The target was a PIN domain-containing protein from Microcystis, possibly just one domain of it: MTNTFICVDSSFIVRLTTVEPSVTMYSQLWQKWMTEENLVIAPTLLCYEVTNVFYRLKKAGQILETEAQTLLTEVLDLPIQFHGDHYLHYQAIEISQTLNLPATYDAHYLVLAQRFQANLYTSDKRLFNSVKSSLSWVHLVEV

The starting binder was a nanobody, numbered here sequentially along its chain: DVQLVESGGGLVQPGGSLRLSCAASESILYFLNVAWYRQGPGEQRELVAVITMWDRTRYADSVKGRFTISRDNAKNMVYLLMSNLRPEDTAVYYCNRLGGRPWGQGTQVTVSS

In silico complex, binder last:
């Protein structure tokens, strides 16, 4: 039995759960991955980032508190395998140094994807542009 | 822009039932987390029920056990079946994606004898 791993970051997941009706490509990708029995992975960092996003949207008055709670619950209930071992953090420093990244947060996604030979899907143009010449397995999802 | 349109409101006696409908202009409801909201006279809008793109459902405590949200993919519809209605369920009901703005026109539900 051979499983394909897919890595996602918080930008993808926030879009997946909050996208407008006219932008369904995130849901279509997710359903494709589930149909193909791909295993979705992410660092535990994803959960902290998503929690903060929904909190800030609520604090700014853009969503109701009940909406923020519901959205967070939906993300936490997604079938994502989370990773947070000690070695991941050392690898994140190494790849950040190699790629001359300004911080290590995105690097946790990069090294986890690399570890599992997974494609990483993001809607973060800054992340994509910073690594696109070096890492062919990072994909930008937009429009 | 894709629109979600509510219908099915009306006048009903306490204890009665009513089914609200949420239709999309395109076959996209399967890809969305869809929510029903309501706003009563002089009240703030509240989240009533959610059905996720995975068919998982959530309800406000005030309607749990009485309301049922469901999706019919063949008809591109999301429904809110309201049973054992009470006067406090009187409100304009809105359908939208979870967290979506702006809200539509809504459909009026009035529960009175």
């Amino acid at each position: 039995m051979t499983n394909t791993f897919i890595c996602v970051d918080s930008s993808f997941i926030v879009r997946l759960t909050t996208v407008e009706p006219s932008v369904t490509m995130y849901s279509q990708l997710w359903q494709k991955w589930m149909t193909e029995e791909n295993l979705v992975i992410a660092p535990t960092l994803l959960c902290y980032e998503v929690t903060n996003v929904f909190y800030r949207l609520k604090k700014a008055g853009q969503i109701l508190e009940t909406e923020a709670q519901t959205l967070l619950t939906e993300v936490l209930d997604l079938p994502i395998q989370f990773h947070g071992d000690h070695y991941l953090h050392y690898q994140a420093i190494e790849i950040s140094q190699t790629l001359n990244l300004p911080a290590t947060y995105d690097a946790h996604y990069l090294v986890l994807a690399q570890r599992f030979q997974a494609n990483l899907y993001t809607s973060d143009k800054r992340l994509f542009n910073s690594v696109k010449s070096s890492l062919s397995w990072v994909h930008l999802v937009e429009v | 822009d894709v629109q979600l349109v509510e219908s099915g409101g009306g006048l009903v006696q306490p204890g009665g039932s009513l089914r609200l409908s949420c239709a999309a202009s395109e076959s996209i409801l399967y890809f969305l987390n869809v929510a029903w909201y309501r706003q009563g006279p002089g009240e703030q809008r509240e989240l009533v029920a959610v059905i996720t793109m995975w068919d998982r459902t959530r309800y406000a405590d005030s309607v749990k056990g009485r309301f049922t949200i469901s999706r019919d993919n063949a008809k591109n519809m999301v429904y809110l079946l309201m049973s054992n209605l009470r006067p406090e369920d009187t409100a304009v009901y809105y359908c939208n994606r979870l967290g979506g703005r702006p809200w539509g026109q809504g459909t009026q539900v009035t529960v009175s004898s």

The site lay across the target's helices and the loops beside them. The binder's CDR1 covered the stretch from Val19 to Gln31, while CDR2 reached Trp30, Glu74 and Leu78. CDR3 touched the Val19 to Pro21 loop and, along with the framework, the helix bearing Thr66, Glu67 and Leu71. All structures and outcomes here were computed, and none was confirmed by experiment.

## Step 1: Position 32

L32R ranked far worse than the starting design. In CDR1, Leu32 had rested against the target's Pro21, and with arginine no reliable binding arrangement emerged. A long, charged side chain probably suited that nonpolar ring poorly.

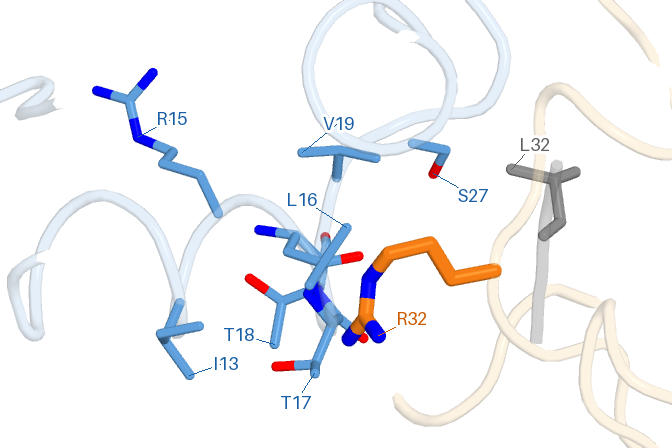
L32R laid onto the earlier design's pose near target Leu16, Thr17, Thr18 and Val19, with the old side chain gray, the new one orange and the target blue, as in every close-up. The close-ups each come from a single predicted structure, whose polar contacts are dashed; some don't hold up in repeat predictions, and the text doesn't count them.

## Step 2: Position 99

G99L was predicted to impair binding. In CDR3, Gly99 had made a backbone hydrogen bond to the target's Glu67. Leucine exchanged that for contacts with Thr18, Ile63, Glu67 and Leu71, but across the interface the binder's Phe31 lost its hydrogen bond to target Ser27. The added bulk may have nudged the whole nanobody out of place.

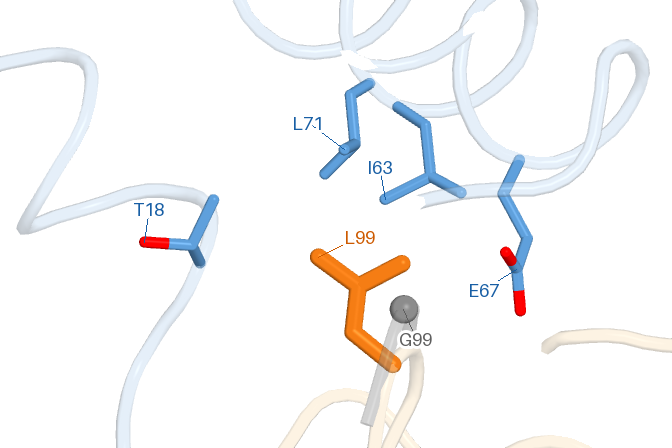
G99L beside target Thr18, Ile63, Glu67 and Leu71.

## Step 3: Positions 33 and 101

N33P/R101K ranked far worse, and the complex could not be modelled with confidence. Asn33 in CDR1 had only grazed the target's Thr17, while Arg101 in CDR3 had formed a salt bridge with Glu67. Proline restricts the backbone and lysine offers fewer hydrogen bonds than arginine, so either substitution could have been responsible.

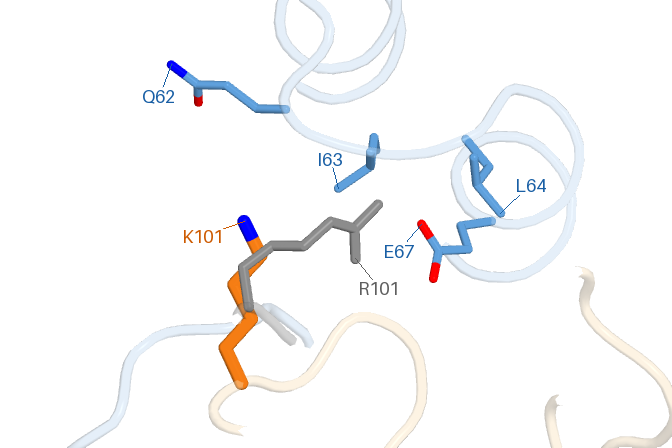
R101K near target Gln62, Ile63, Leu64 and Glu67.

## Step 4: Position 52

T52K was predicted to impair binding severely. Thr52 in CDR2 had sat against the target's Glu74, so lysine might have seemed a natural partner, yet the variant found no convincing placement. Perhaps there was too little room for so long a side chain.

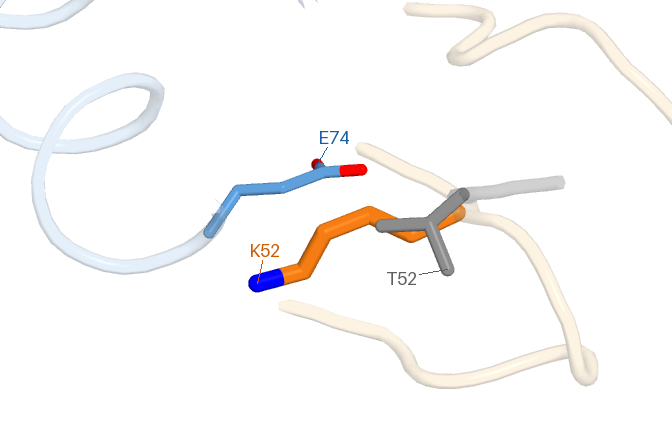
T52K next to target Glu74.

## Step 5: Positions 28 and 97

I28V/R97S ranked better and became the current lead. In CDR1, Ile28 had hardly reached the target's Pro21, whereas valine met Thr24. In CDR3, serine kept Arg97's hydrogen bond to the backbone of target Val19 but gave up its contacts with Glu20 and Pro21. The binder's Leu32 also gained contact with Val19. Smaller side chains may have let the target loop settle closer, though neither substitution could be credited alone.

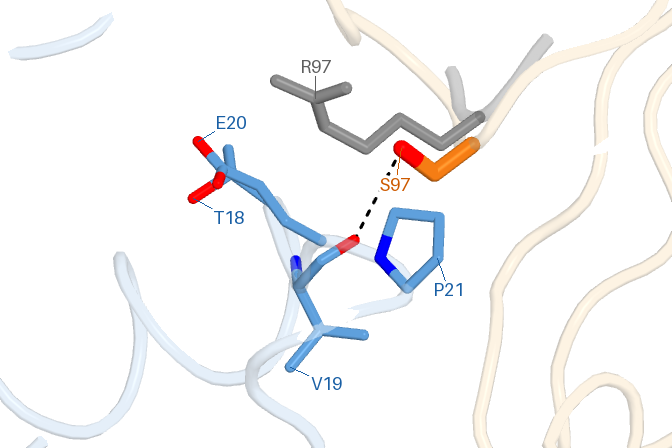
R97S beside target Thr18, Val19, Glu20 and Pro21.

## Step 6: Position 99 again

G99A was predicted to improve binding, and it joined I28V/R97S in the current lead. Alanine lacked glycine's hydrogen bond to the target's Glu67 and only brushed Ile63, Glu67 and Leu71. The binder's Leu32 gained contact with target Glu20, but Ser97 lost its bond to Val19, so the contacts did not readily explain the gain. A methyl group may have steadied CDR3 without the crowding that leucine seemed to cause.

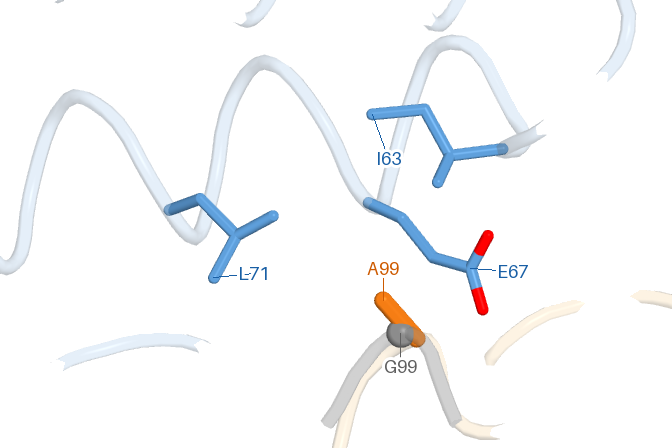
G99A facing target Ile63, Glu67 and Leu71.

## Step 7: Position 97

S97I ranked worse than the current lead. Serine had by now only skimmed the target's Val19 to Pro21 loop, and isoleucine pressed against Glu20 and Pro21. Elsewhere, the binder's Leu4, Tyr30 and Leu32 lost contact with target Pro21, Gln31 and Glu20, respectively. The branched side chain may have propped the two surfaces apart.

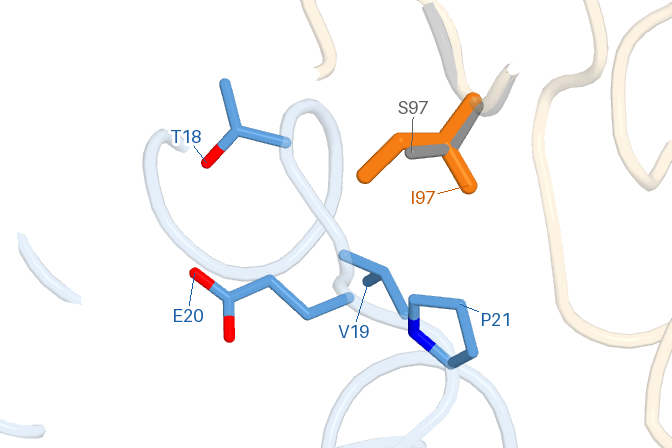
S97I against target Thr18, Val19, Glu20 and Pro21.

## Step 8: Position 31

F31Y left the ranking essentially unchanged, and Phe31 stayed. In this CDR1 position both rings lay along the target's Thr24, Ser27, Gln28 and Gln31, with a backbone hydrogen bond to Ser27. The added hydroxyl found no new partner.

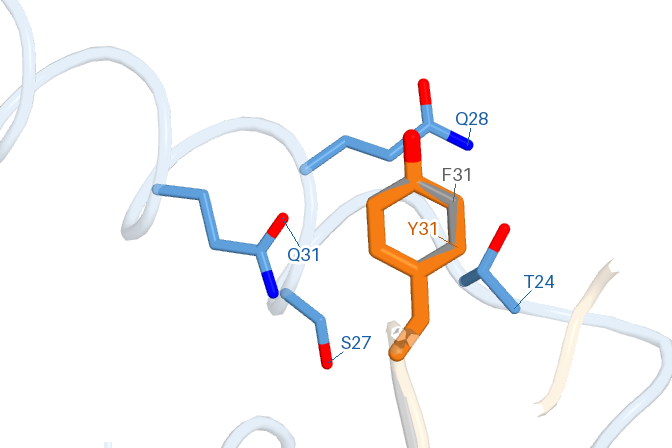
F31Y along target Thr24, Ser27, Gln28 and Gln31.

## Step 9: Positions 98 and 99

L98Y/A99N ranked far worse. In CDR3, Leu98 had nestled against the target's Thr70 and Leu71, with Ala99 lightly touching the surface next door. The variant yielded no trustworthy complex. Both replacements were larger and more polar, which plausibly disturbed this nonpolar fit, but their effects could not be separated.

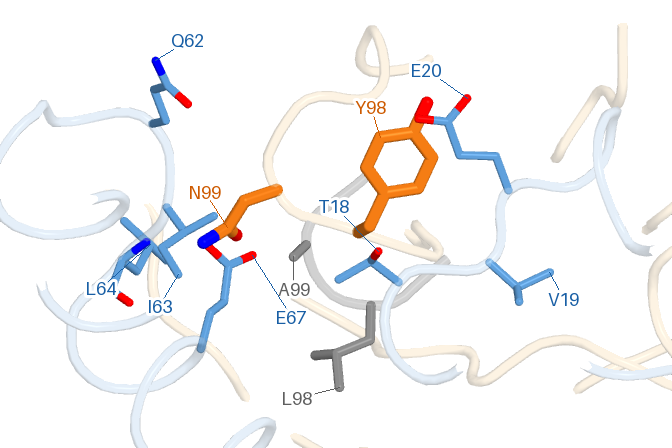
L98Y/A99N laid onto the earlier design's pose, near target Thr18, Val19, Glu20, Ile63 and Glu67.

## Step 10: Position 30

Y30F made no appreciable difference to predicted binding and was not carried forward. Like tyrosine, phenylalanine at this CDR1 position leaned on the target's Gln31 and hydrogen-bonded to it through the backbone. The hydroxyl appeared dispensable.

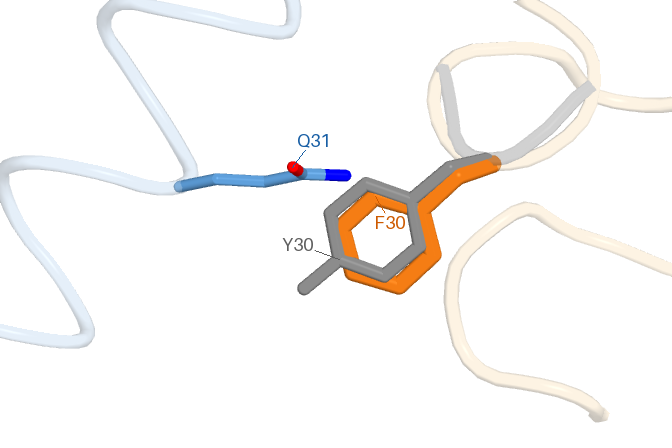
Y30F beside target Gln31.

## Step 11: Position 101

R101S was predicted to impair binding. In the current lead, Arg101 both formed a salt bridge with the target's Glu67 and hydrogen-bonded to the backbone of Gln62. Serine did neither and came only faintly into contact with Glu20, while the binder's Tyr37 parted from target Leu64. Arginine's reach and charge both seemed useful here.

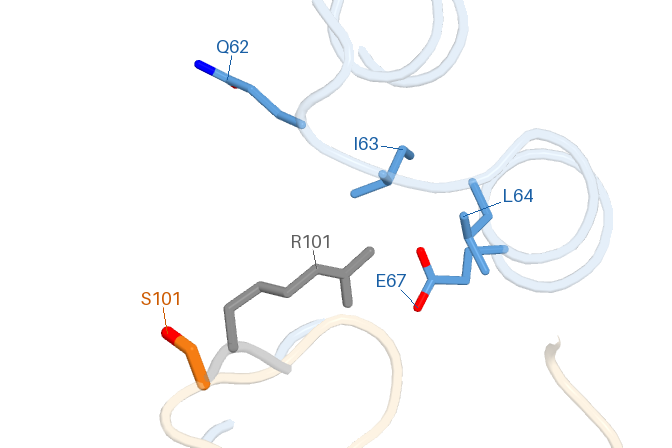
R101S near target Gln62, Ile63, Leu64 and Glu67.

## Step 12: Position 32 again

L32K ranked far worse. Leu32 had spanned the target's Val19, Glu20 and Pro21, and lysine replaced those contacts with a hydrogen bond to the Glu20 backbone. Its CDR1 neighbours also suffered, as Tyr30 left target Gln31 and Phe31 left Thr24. Together with the arginine result, this suggested that a nonpolar side chain here helped seat the whole loop.

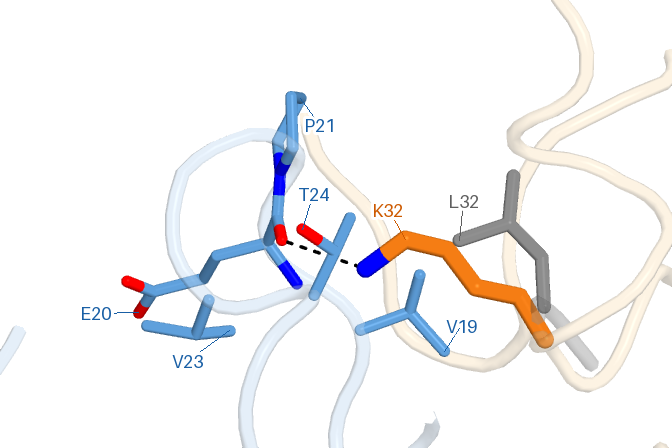
L32K near target Val19, Glu20, Pro21 and Thr24.

## Step 13: Another residue at 99

A99R was predicted to impair binding sharply. Where alanine had made only light contact, arginine stretched to the target's Leu57 and Ile63 and hydrogen-bonded to Gln62. Meanwhile, the binder's Arg101 lost its salt bridge with target Glu67, and Tyr37 lost Leu64. As with leucine, a large residue seemed to make its own contacts at the expense of others.

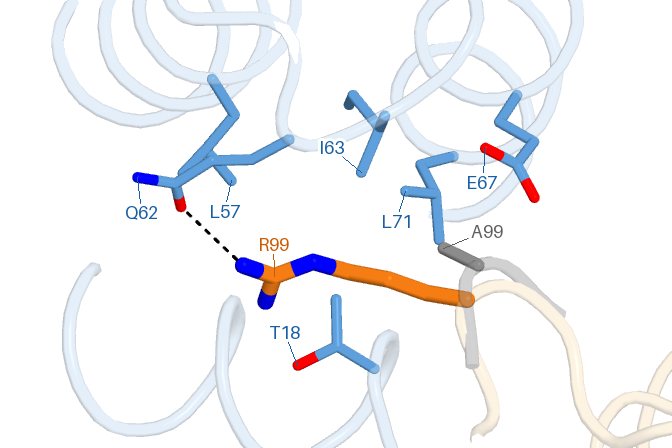
A99R among target Leu57, Gln62, Ile63 and Glu67.

## Step 14: Position 101 again

R101H ranked worse. Histidine scarcely reached the target's Gln62 and kept neither arginine's hydrogen bond there nor its salt bridge with Glu67. Being shorter and mostly uncharged, it probably shared serine's shortcomings.

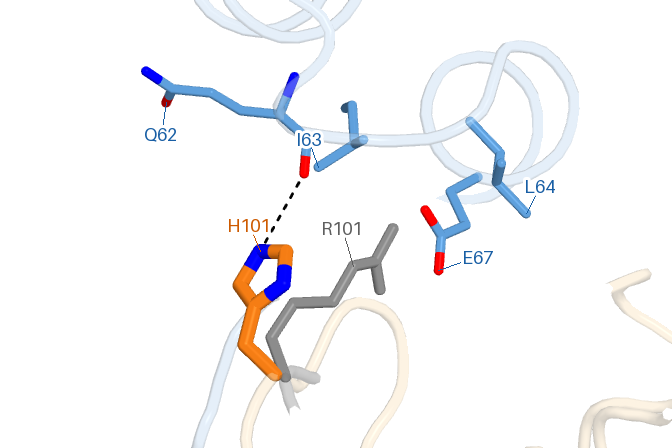
R101H near target Gln62, Ile63, Leu64 and Glu67.

## Step 15: Positions 32 and 58

L32K/R58Y ranked far worse. Lysine gave up leucine's hold on the target's Val19 to Pro21 loop and merely brushed Thr24. In CDR2, Arg58 had formed salt bridges with target Glu74 and Asp77. Tyrosine kept its contact with Thr73, added Thr70 and hydrogen-bonded to Asp77, but offered no charge. Since L32K alone had already caused a large drop, the effect of R58Y remained unclear.

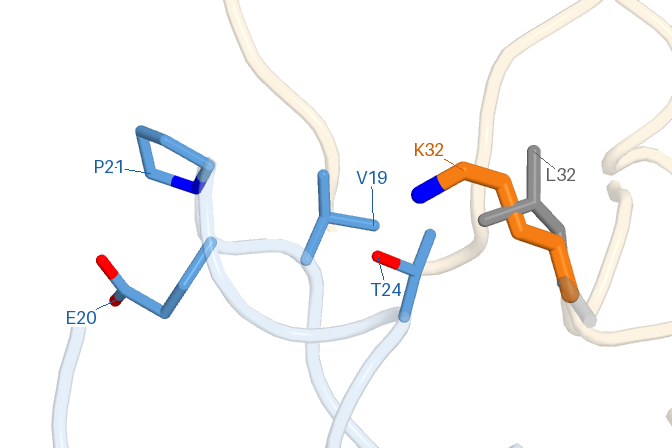
L32K near target Val19, Glu20, Pro21 and Thr24.

## Step 16: Position 31 again

F31L was predicted to improve binding and was kept. Leucine retained phenylalanine's contacts with the target's Thr24, Ser27 and Gln28 and the backbone hydrogen bond to Ser27, but no longer reached Gln31. The binder's Val2 gained contact with target Ser22. An aromatic ring was apparently unnecessary, and the smaller side chain may have fitted the helix more comfortably.

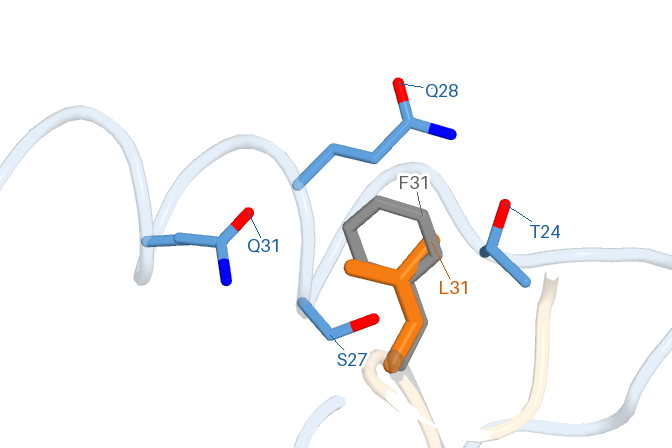
F31L along target Thr24, Ser27, Gln28 and Gln31.

## The resulting design

The best design overall carried I28V/F31L/R97S/G99A, ranked far better than the start and had a confidently predicted interface: DVQLVESGGGLVQPGGSLRLSCAASESVLYLLNVAWYRQGPGEQRELVAVITMWDRTRYADSVKGRFTISRDNAKNMVYLLMSNLRPEDTAVYYCNSLAGRPWGQGTQVTVSS

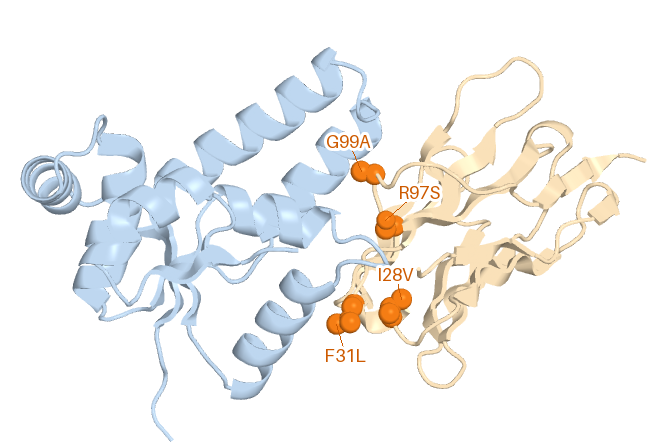
The whole final complex, with the target pale blue, the binder pale orange and the side chains that differ from the start as orange spheres.

## What this target wanted

The predictions favored compact, nonpolar side chains in CDR1: leucine at binder position 32 against the target's Val19 and Pro21, and leucine at 31 along Thr24, Ser27 and Gln28. Either tyrosine or phenylalanine served at 30. In CDR3 they favored small residues, serine at 97 and alanine at 99, with arginine at 101 to reach the target's Glu67.

The final interface also rested on the binder's Tyr37 at target Glu67, Trp54 at Trp30 and Leu78, Arg58 at Glu74 and Asp77, and Leu98 at Leu71, although none of these was varied alone.

The predictions argued against a positive charge at binder position 32, lysine at 52, bulk at 97 or 99, and a shorter, uncharged residue at 101. Even near the target's acidic residues, added charge was no sure benefit, and side chains that left the surrounding contacts in place generally fared better than larger ones that made new contacts of their own.